Q: The target is a DUF4258 domain-containing protein from Actinoalloteichus, possibly only one domain of it, and the binder is a nanobody. How does the starting design sit?
Target sequence: MSVTEVVEQLRQAHALLTVAREATIVAEAAISEGREIFDHATTGSVWPQVPEIRRLGQEAGDDVRLAHNAMIQAQQIIDDYCHTIAGHSAAGPETTPGTTTGPTARPAETAPSSTVDMTSKESDATDHRTHYAEWIGERERAGVVIRPKNVTRMTRMPNGRIVWIEEKNPDGGQDHILDDDRIDEFRRMGVPEEDIMDLVFTALDRGTVVGYSGKDRPVYEVVFKGERRRVAITVMWTGIIIGAHPISRKRKLRTRLHRS
Starting nanobody sequence: QVQLVESGGGLVQAGGSLRLSCAASGRTSRIKAAGWFRQAPGKEREFVAVVEWSVGGTDYAHSVKGRFTISRDNAKNTVYLQMNSLKPEDTAVYYCAVESSRGLDSITDYWGQGTQVTVSS

Predicted starting complex, target first:
Amino acid sequence: MSVTEVVEQLRQAHALLTVAREATIVAEAAISEGREIFDHATTGSVWPQVPEIRRLGQEAGDDVRLAHNAMIQAQQIIDDYCHTIAGHSAAGPETTPGTTTGPTARPAETAPSSTVDMTSKESDATDHRTHYAEWIGERERAGVVIRPKNVTRMTRMPNGRIVWIEEKNPDGGQDHILDDDRIDEFRRMGVPEEDIMDLVFTALDRGTVVGYSGKDRPVYEVVFKGERRRVAITVMWTGIIIGAHPISRKRKLRTRLHRS
Amino acid sequence: QVQLVESGGGLVQAGGSLRLSCAASGRTSRIKAAGWFRQAPGKEREFVAVVEWSVGGTDYAHSVKGRFTISRDNAKNTVYLQMNSLKPEDTAVYYCAVESSRGLDSITDYWGQGTQVTVSS
Repeated sequence: MSVTEVVEQLRQAHALLTVAREATIVAEAAISEGREIFDHATTGSVWPQVPEIRRLGQEAGDDVRLAHNAMIQAQQIIDDYCHTIAGHSAAGPETTPGTTTGPTARPAETAPSSTVDMTSKESDATDHRTHYAEWIGERERAGVVIRPKNVTRMTRMPNGRIVWIEEKNPDGGQDHILDDDRIDEFRRMGVPEEDIMDLVFTALDRGTVVGYSGKDRPVYEVVFKGERRRVAITVMWTGIIIGAHPISRKRKLRTRLHRS
Repeated sequence: QVQLVESGGGLVQAGGSLRLSCAASGRTSRIKAAGWFRQAPGKEREFVAVVEWSVGGTDYAHSVKGRFTISRDNAKNTVYLQMNSLKPEDTAVYYCAVESSRGLDSITDYWGQGTQVTVSS
């Protein structure tokens, strides 16, 4: 069997592991949501099956995590082996994997000078999304729960941390930040709906923590479109953004320690 | 309420190793992630490492990646930090912390009292 044939078969196995890993992410989310619904519905129940069902739900989540981590490890071993045999067979036809790390498949034949500039935001999102596959891959290789189809925005902060936001996330995120009540709060403070996500990501990129709100939620202050803005942003330590709301500059803030 | 107790700190020569432990007790069912932070004299507290409680995904500060390993044992509600190839600049008080969910976009952090790690040259 040639090195080329071995690498191709291993790439196929690797691709199937990617499909299987995506399935474990979906399964873990469903198990977690189902456990929360059951716990809420059975609050205060004396039904003797409740503890058993909770235990089985915990065990199901544990098993999915083990499978997820095993597949990550298998993919890492496959990647390392392919690099070793392809790198050692430099005379072979497959010498550079670098062309496989490029952006998503935007057609190269699209005419460059369409007179309609309706793609300005898509152009920015496309440039932004060039790095998304790499950053999503970093999160996945670490085993962090991320739902790629639900990621609407991502960046790498100056300190090297990847942060992102998802739609359709049960813990919060974009849908919660952009609900009607929250949009009204931002608008009353001079931030229109279309600027909210830009403000959040600008604050994470260039803002300074000036205090805390609620249960130690950091408040960022940043100059945004010429105005000093304050926004409280909840980012979990793995980097997912689950909440944000505007803070008045007149509001007294606690200056206690923050977790960053 | 979650209570956290760290152990395993001490004095070690450069190039040496230490293993920190953090035992969580109380209302641990809502823990989403556990982590380690450190604060050197005259510096701000900084992130060191995090592990997701359920899936076990990890992340590290750039300065410790490849040298430190975070892990957890959910049966014991314990998180560990294995610190290898220690350098004098790793000298700090190390704090264990957890993120605990209280509902939609509502997270409460719980912190330990810290354990001193001193790396001599």

A: Structures and effects alike are computed: each reported effect rests on how a structure prediction model judges the interface, not on a measurement, so real binding remains unknown. Residues are numbered sequentially along each chain. In the modelled complex, the target's Trp237 is a hub, with the binder's Phe37, Val50, Ala97, Glu99 and Asp109 all packing against it. In CDR2, Glu52 packs on the target's Val144, Val145 and Thr238 and hydrogen-bonds to the backbone of Val145, while Asp59 forms a salt bridge with Arg139. In CDR1, Lys32 pairs with Asp171. In CDR3, Leu104 and Asp105 lie near Asp171 and His176, and Ile107 packs on Thr234 and Ile242.

Q: The first step is Ala97→Val, in CDR3. What does the alanine do, and how does the valine fare?

A: Ala97 packs its small side chain against the target's Trp237. The substitution is predicted to diminish binding strongly, so the starting design stays the running best. The model finds no placement for Val97 that it trusts, so there are no new contacts to read. A likely reason is size: valine is bulkier, and the space beside Trp237 may be tight.

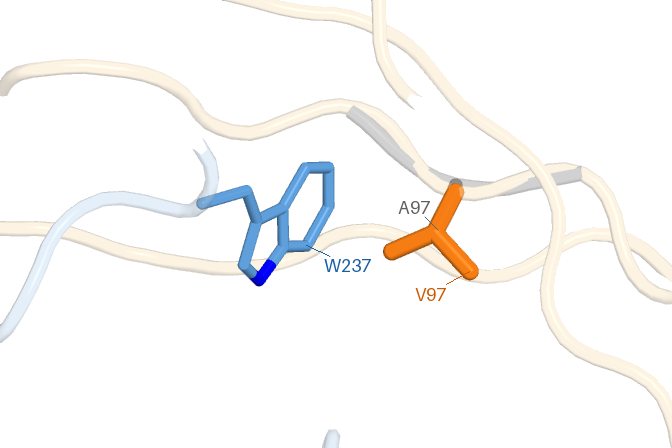
Close-up of Ala97→Val, with the old side chain in gray, the new one in orange and the target's Trp237 in blue. Dashes in these pictures mark polar contacts in a single prediction; the text follows the consensus of the predictions, so the two can differ.

Q: Next comes Arg102→Gln, also in CDR3. What is at stake there?

A: Arg102 has no lasting contact with the target. Swapping it for glutamine is predicted to leave binding about unchanged, and the running best is kept. Gln102 makes no lasting contact either. The pose shifts a little, and the binder's Val50 no longer packs on the target's Thr238. A side chain that touches nothing before or after probably has little direct influence.

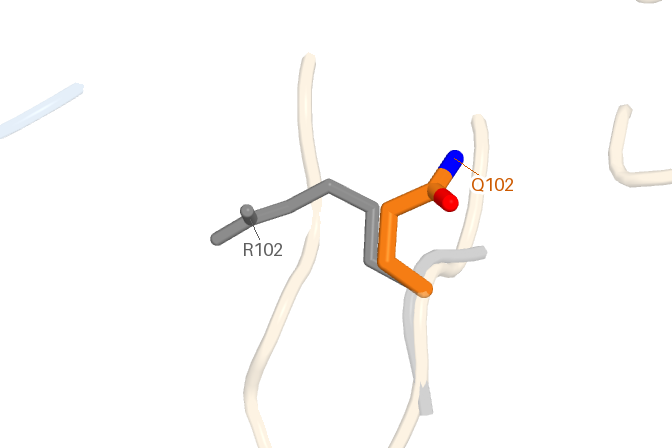
Close-up of Arg102→Gln, with no target residue near enough to be drawn.

Q: The same position then takes the opposite charge, Arg102→Asp. Does that matter?

A: The starting point is the same arginine, free of steady target contacts. Again, binding is predicted to stay roughly level, and the substitution is not carried forward. Yet Asp102 does gain something in the slightly shifted pose: a salt bridge with the target's Lys215. Opposite charges attract, but the contacts do not show why this one brings no predicted benefit.

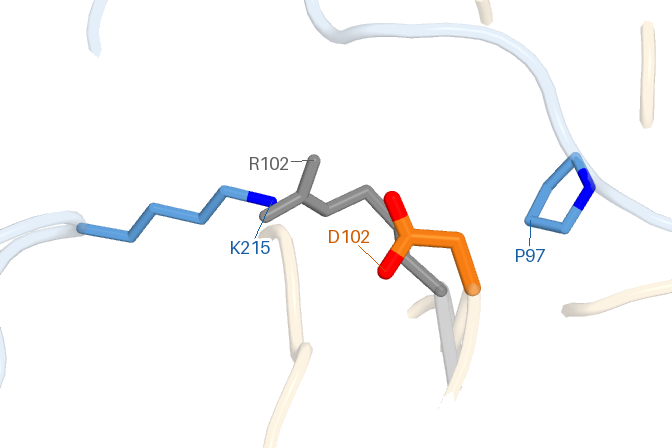
Close-up of Arg102→Asp, with the target's Pro97 and Lys215 drawn.

Q: Glu52→Met moves to CDR2. What does the glutamate contribute?

A: Glu52 packs on the target's Val144, Val145 and Thr238, and its side chain hydrogen-bonds to the backbone of Val145. A strong loss is what the model expects: the substitution is predicted to diminish binding greatly, and the running best does not change. No trustworthy pose emerges for Met52. Methionine could still offer nonpolar packing, but its side chain is a poor substitute for glutamate's in hydrogen bonding, which may be what costs the design.

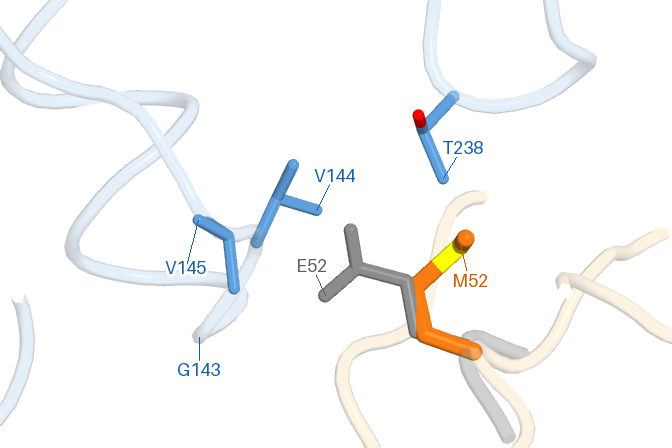
Close-up of Glu52→Met, with the target's Gly143, Val144, Val145 and Thr238 drawn.

Q: Gly57→Glu is also in CDR2. What does a glycine do at this interface?

A: It has no side chain to offer, and makes only slight contact with the target's Ala142, Gly143 and Val144. With glutamate in its place, binding is predicted to diminish strongly, so Gly57 remains. The model gives no dependable pose for the variant. The likely trouble is that a long, charged side chain has to fit where almost nothing stood, beside small and nonpolar target residues.

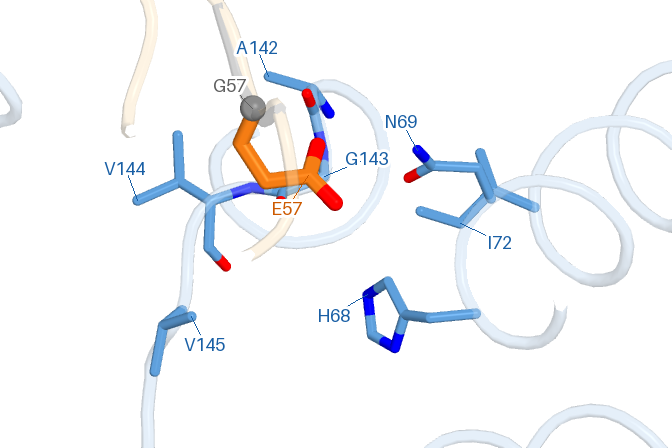
Close-up of Gly57→Glu, with the target's His68, Asn69, Ile72, Ala142, Gly143, Val144 and Val145 drawn.

Q: Another glycine is replaced in the following step, Gly35→Leu in CDR1. What surrounds it?

A: Gly35 lightly brushes the target's Trp237, the residue around which much of the interface gathers. Leucine here is predicted to diminish binding by a wide margin, and the running best stands. Once more the model offers no pose worth reading in detail. Leucine is nonpolar, which should suit a tryptophan, so its added bulk is the more plausible problem.

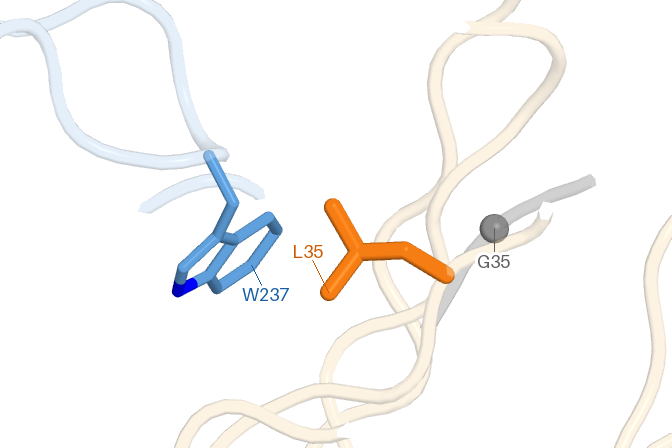
Close-up of Gly35→Leu, with the target's Trp237 drawn.

Q: What about Thr108→Trp, near the end of CDR3?

A: Thr108 makes only marginal contact with the target's Lys215. The much larger tryptophan is predicted to diminish binding severely, and threonine is retained. The variant's pose is too uncertain to say what Trp108 would touch. Size is again the simplest explanation, as tryptophan is the largest of the standard side chains and may not fit.

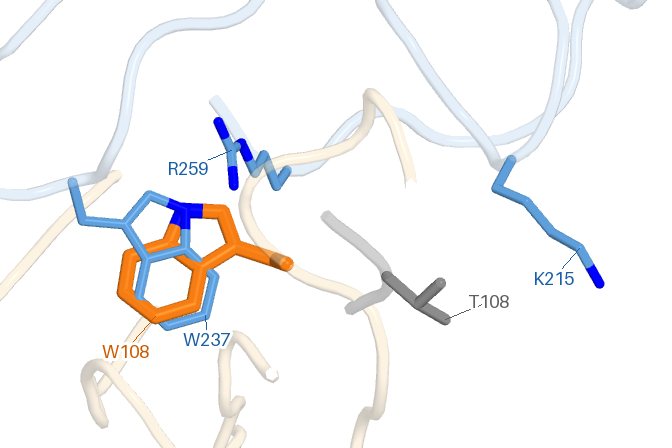
Close-up of Thr108→Trp, with the target's Lys215, Trp237 and Arg259 drawn.

Q: The next substitution is Leu104→Pro, in the middle of CDR3. What does the leucine hold on to?

A: Leu104 packs on the target's Asp171 and His176. Proline is predicted to boost binding, so Leu104→Pro joins the running best, and later steps build on it. In the shifted pose, Pro104 packs on Gly172, His176 and Ile242, and its neighbour Asp105 gains a salt bridge with the target's Arg182. There are losses too: the Lys32 salt bridge with Asp171, the packing of Val50 on Thr238, and the backbone hydrogen bond between Asp105 and Asp171. Perhaps the compact, nonpolar proline suits this patch, with the new charge pair offsetting what is lost.

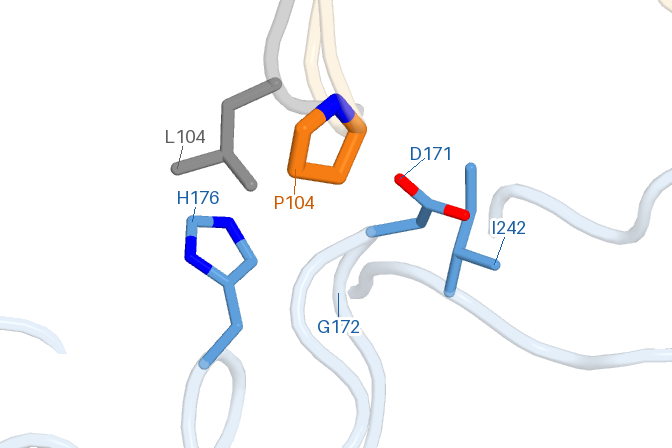
Close-up of Leu104→Pro, with the target's Asp171, Gly172, His176 and Ile242 drawn.

Q: With proline now in place, Pro104→His tries the position again. How does that compare?

A: Proline's packing on Gly172, His176 and Ile242 is what the histidine has to match. It is predicted to diminish binding, though less drastically than the worst substitutions so far, and Pro104 is kept. The nanobody settles in a different pose, in which His104 has no stable contact with the target. Histidine is larger and more polar than proline, so it may be less at home against this partly nonpolar patch.

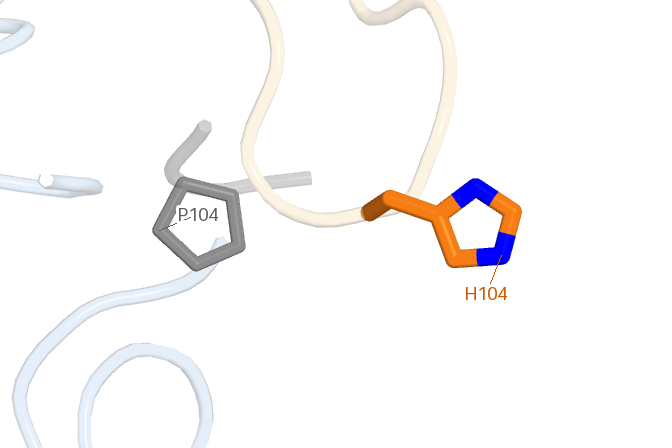
Close-up of Pro104→His, with no target residue near enough to be drawn.

Q: Ala33→Gly returns to CDR1. Is there much to lose?

A: Very little directly, since Ala33 only grazes the target's Trp237. Binding is predicted to hold about steady, and the running best keeps its alanine. Gly33 grazes the same tryptophan. With a small shift in pose, the binder's Glu99 gives up its hydrogen bond to the side chain of Trp237. The minor change in size probably explains why so little happens.

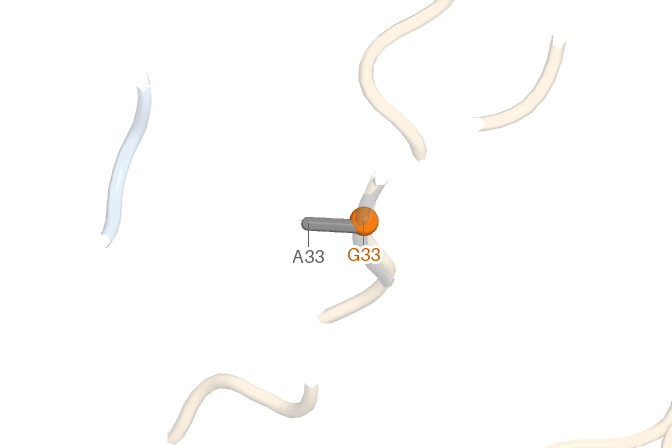
Close-up of Ala33→Gly, with no target residue near enough to be drawn.

Q: Val55→Ala trims a side chain in CDR2. What does the valine touch?

A: Val55 packs on the target's Val145. Shortening it to alanine is predicted to boost binding, so the running best now carries both Pro104 and Ala55. Curiously, Ala55 makes less contact, meeting Gly143 and Val145 only lightly in a slightly shifted pose. The listed contacts therefore do not explain the gain; an easier fit for the smaller side chain is possible, but that is a guess.

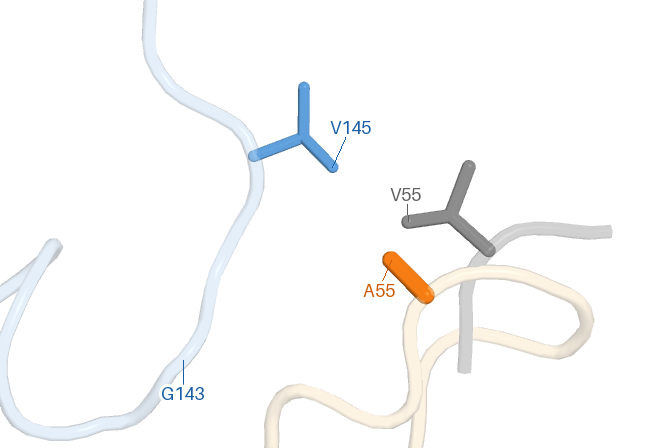
Close-up of Val55→Ala, with the target's Gly143 and Val145 drawn.

Q: Position 97 comes up again with Ala97→Ile. What happens beside Trp237 this time?

A: As before, Ala97 packs on that tryptophan. Isoleucine is predicted to diminish binding strongly, and the alanine stays. This time the pose can be read: Ile97 still packs on Trp237, but the complex shifts and the binder's Gln13 loses its hydrogen bond to the target's Arg65. Keeping the contact is evidently not enough. As with valine, the extra bulk is the likely fault.

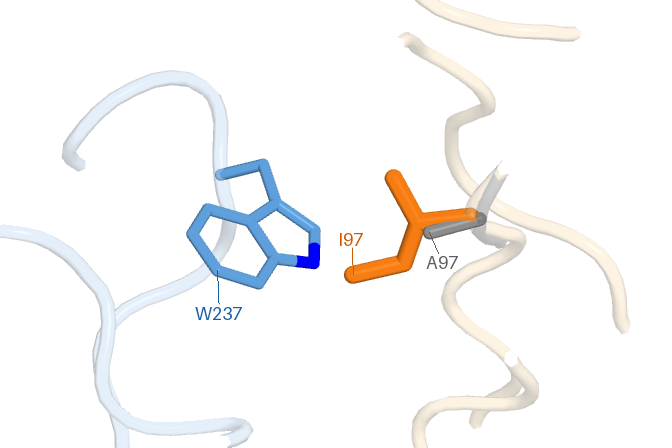
Close-up of Ala97→Ile, with the target's Trp237 drawn.

Q: Ser54→Ile is another CDR2 substitution. Does the serine touch the target?

A: In the starting design it packs on the target's Arg65, but in the running best it has no steady contact. Isoleucine is predicted to make next to no difference to binding, and is not adopted. It does find nonpolar company, packing on the target's Ile25, Glu28 and Ala29, but in a different overall pose. The new packing may be offset by changes elsewhere, though the contacts do not settle the matter.

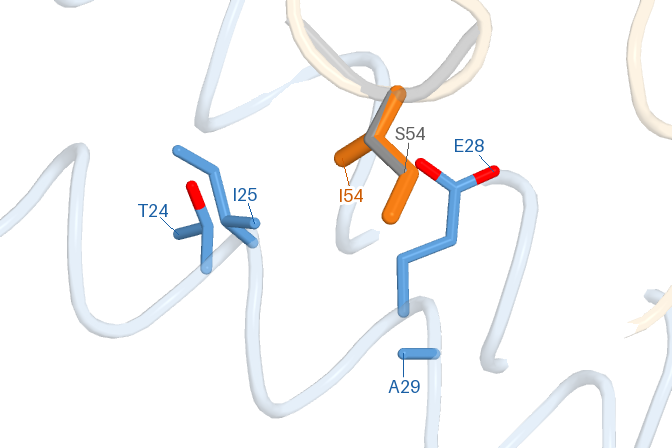
Close-up of Ser54→Ile, with the target's Thr24, Ile25, Glu28 and Ala29 drawn.

Q: And Pro104→Arg, which puts a positive charge near the target's Asp171?

A: Pro104 now packs on Asp171, Gly172, His176 and Ile242. Arginine is predicted to diminish binding, and proline remains. Arg104 packs only on Asp171. Nearby, Asp105 regains its backbone hydrogen bond with Asp171 and packs on His176 and Ile242, but it loses the salt bridge with Arg182. Gln13's hydrogen bond to Arg65 and the packing of Arg45 on Gly98 also go. A long, charged side chain seems a poorer match than compact proline for the nonpolar part of this patch.

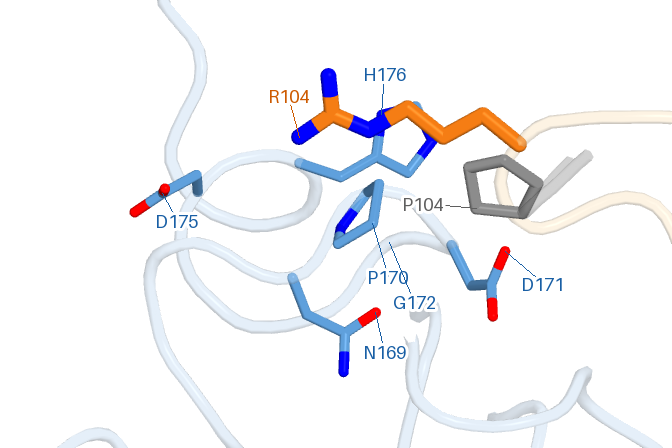
Close-up of Pro104→Arg, with the target's Asn169, Pro170, Asp171, Gly172, Asp175 and His176 drawn.

Q: Which design stands as the overall best?

A: It is the starting nanobody with Leu104→Pro + Val55→Ala, predicted to bind far better than the start. The model is only moderately confident in its interface.
Final nanobody sequence: QVQLVESGGGLVQAGGSLRLSCAASGRTSRIKAAGWFRQAPGKEREFVAVVEWSAGGTDYAHSVKGRFTISRDNAKNTVYLQMNSLKPEDTAVYYCAVESSRGPDSITDYWGQGTQVTVSS

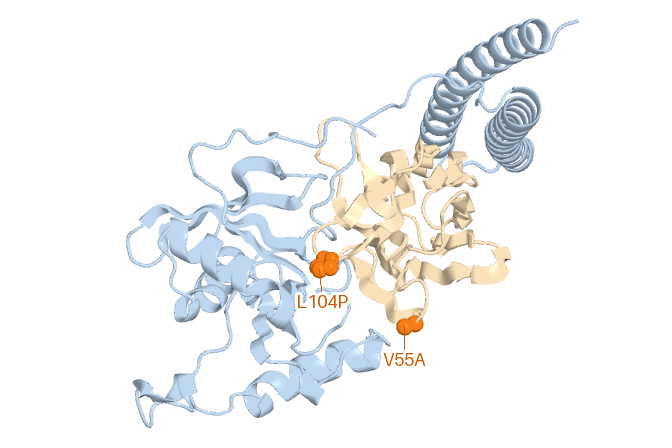
The whole final complex, with the target in pale blue, the binder in pale orange and the side chains that differ from the start as orange spheres.

Q: What, then, does this target want from a binder?

A: The predictions favor a close fit around the target's Trp237. Position 97 needs a small side chain: alanine is preferred to both valine and isoleucine. Glycine at 35 and 57 and threonine at 108 also look worth keeping, since the one larger replacement tried at each is predicted to be very costly.

At position 52, the predictions favor glutamate, which combines packing with a hydrogen bond to the backbone of Val145; methionine is the only alternative tested. At 104, compact proline is favored over leucine, histidine and arginine. At 55, alanine is favored over valine, for reasons the contacts leave open.

Charge pairs also feature in the final model: Lys32 with Asp171, Asp59 with Arg139, and Asp105 with Arg182. None of these binder residues is itself substituted, so their individual worth is untested. Positions 33, 54 and 102 appear tolerant of the changes tried. The main things to avoid are added bulk in the tight spots and the assumption that one more contact means stronger binding: Asp102 gains a salt bridge and Ile54 gains packing, yet neither is predicted to help.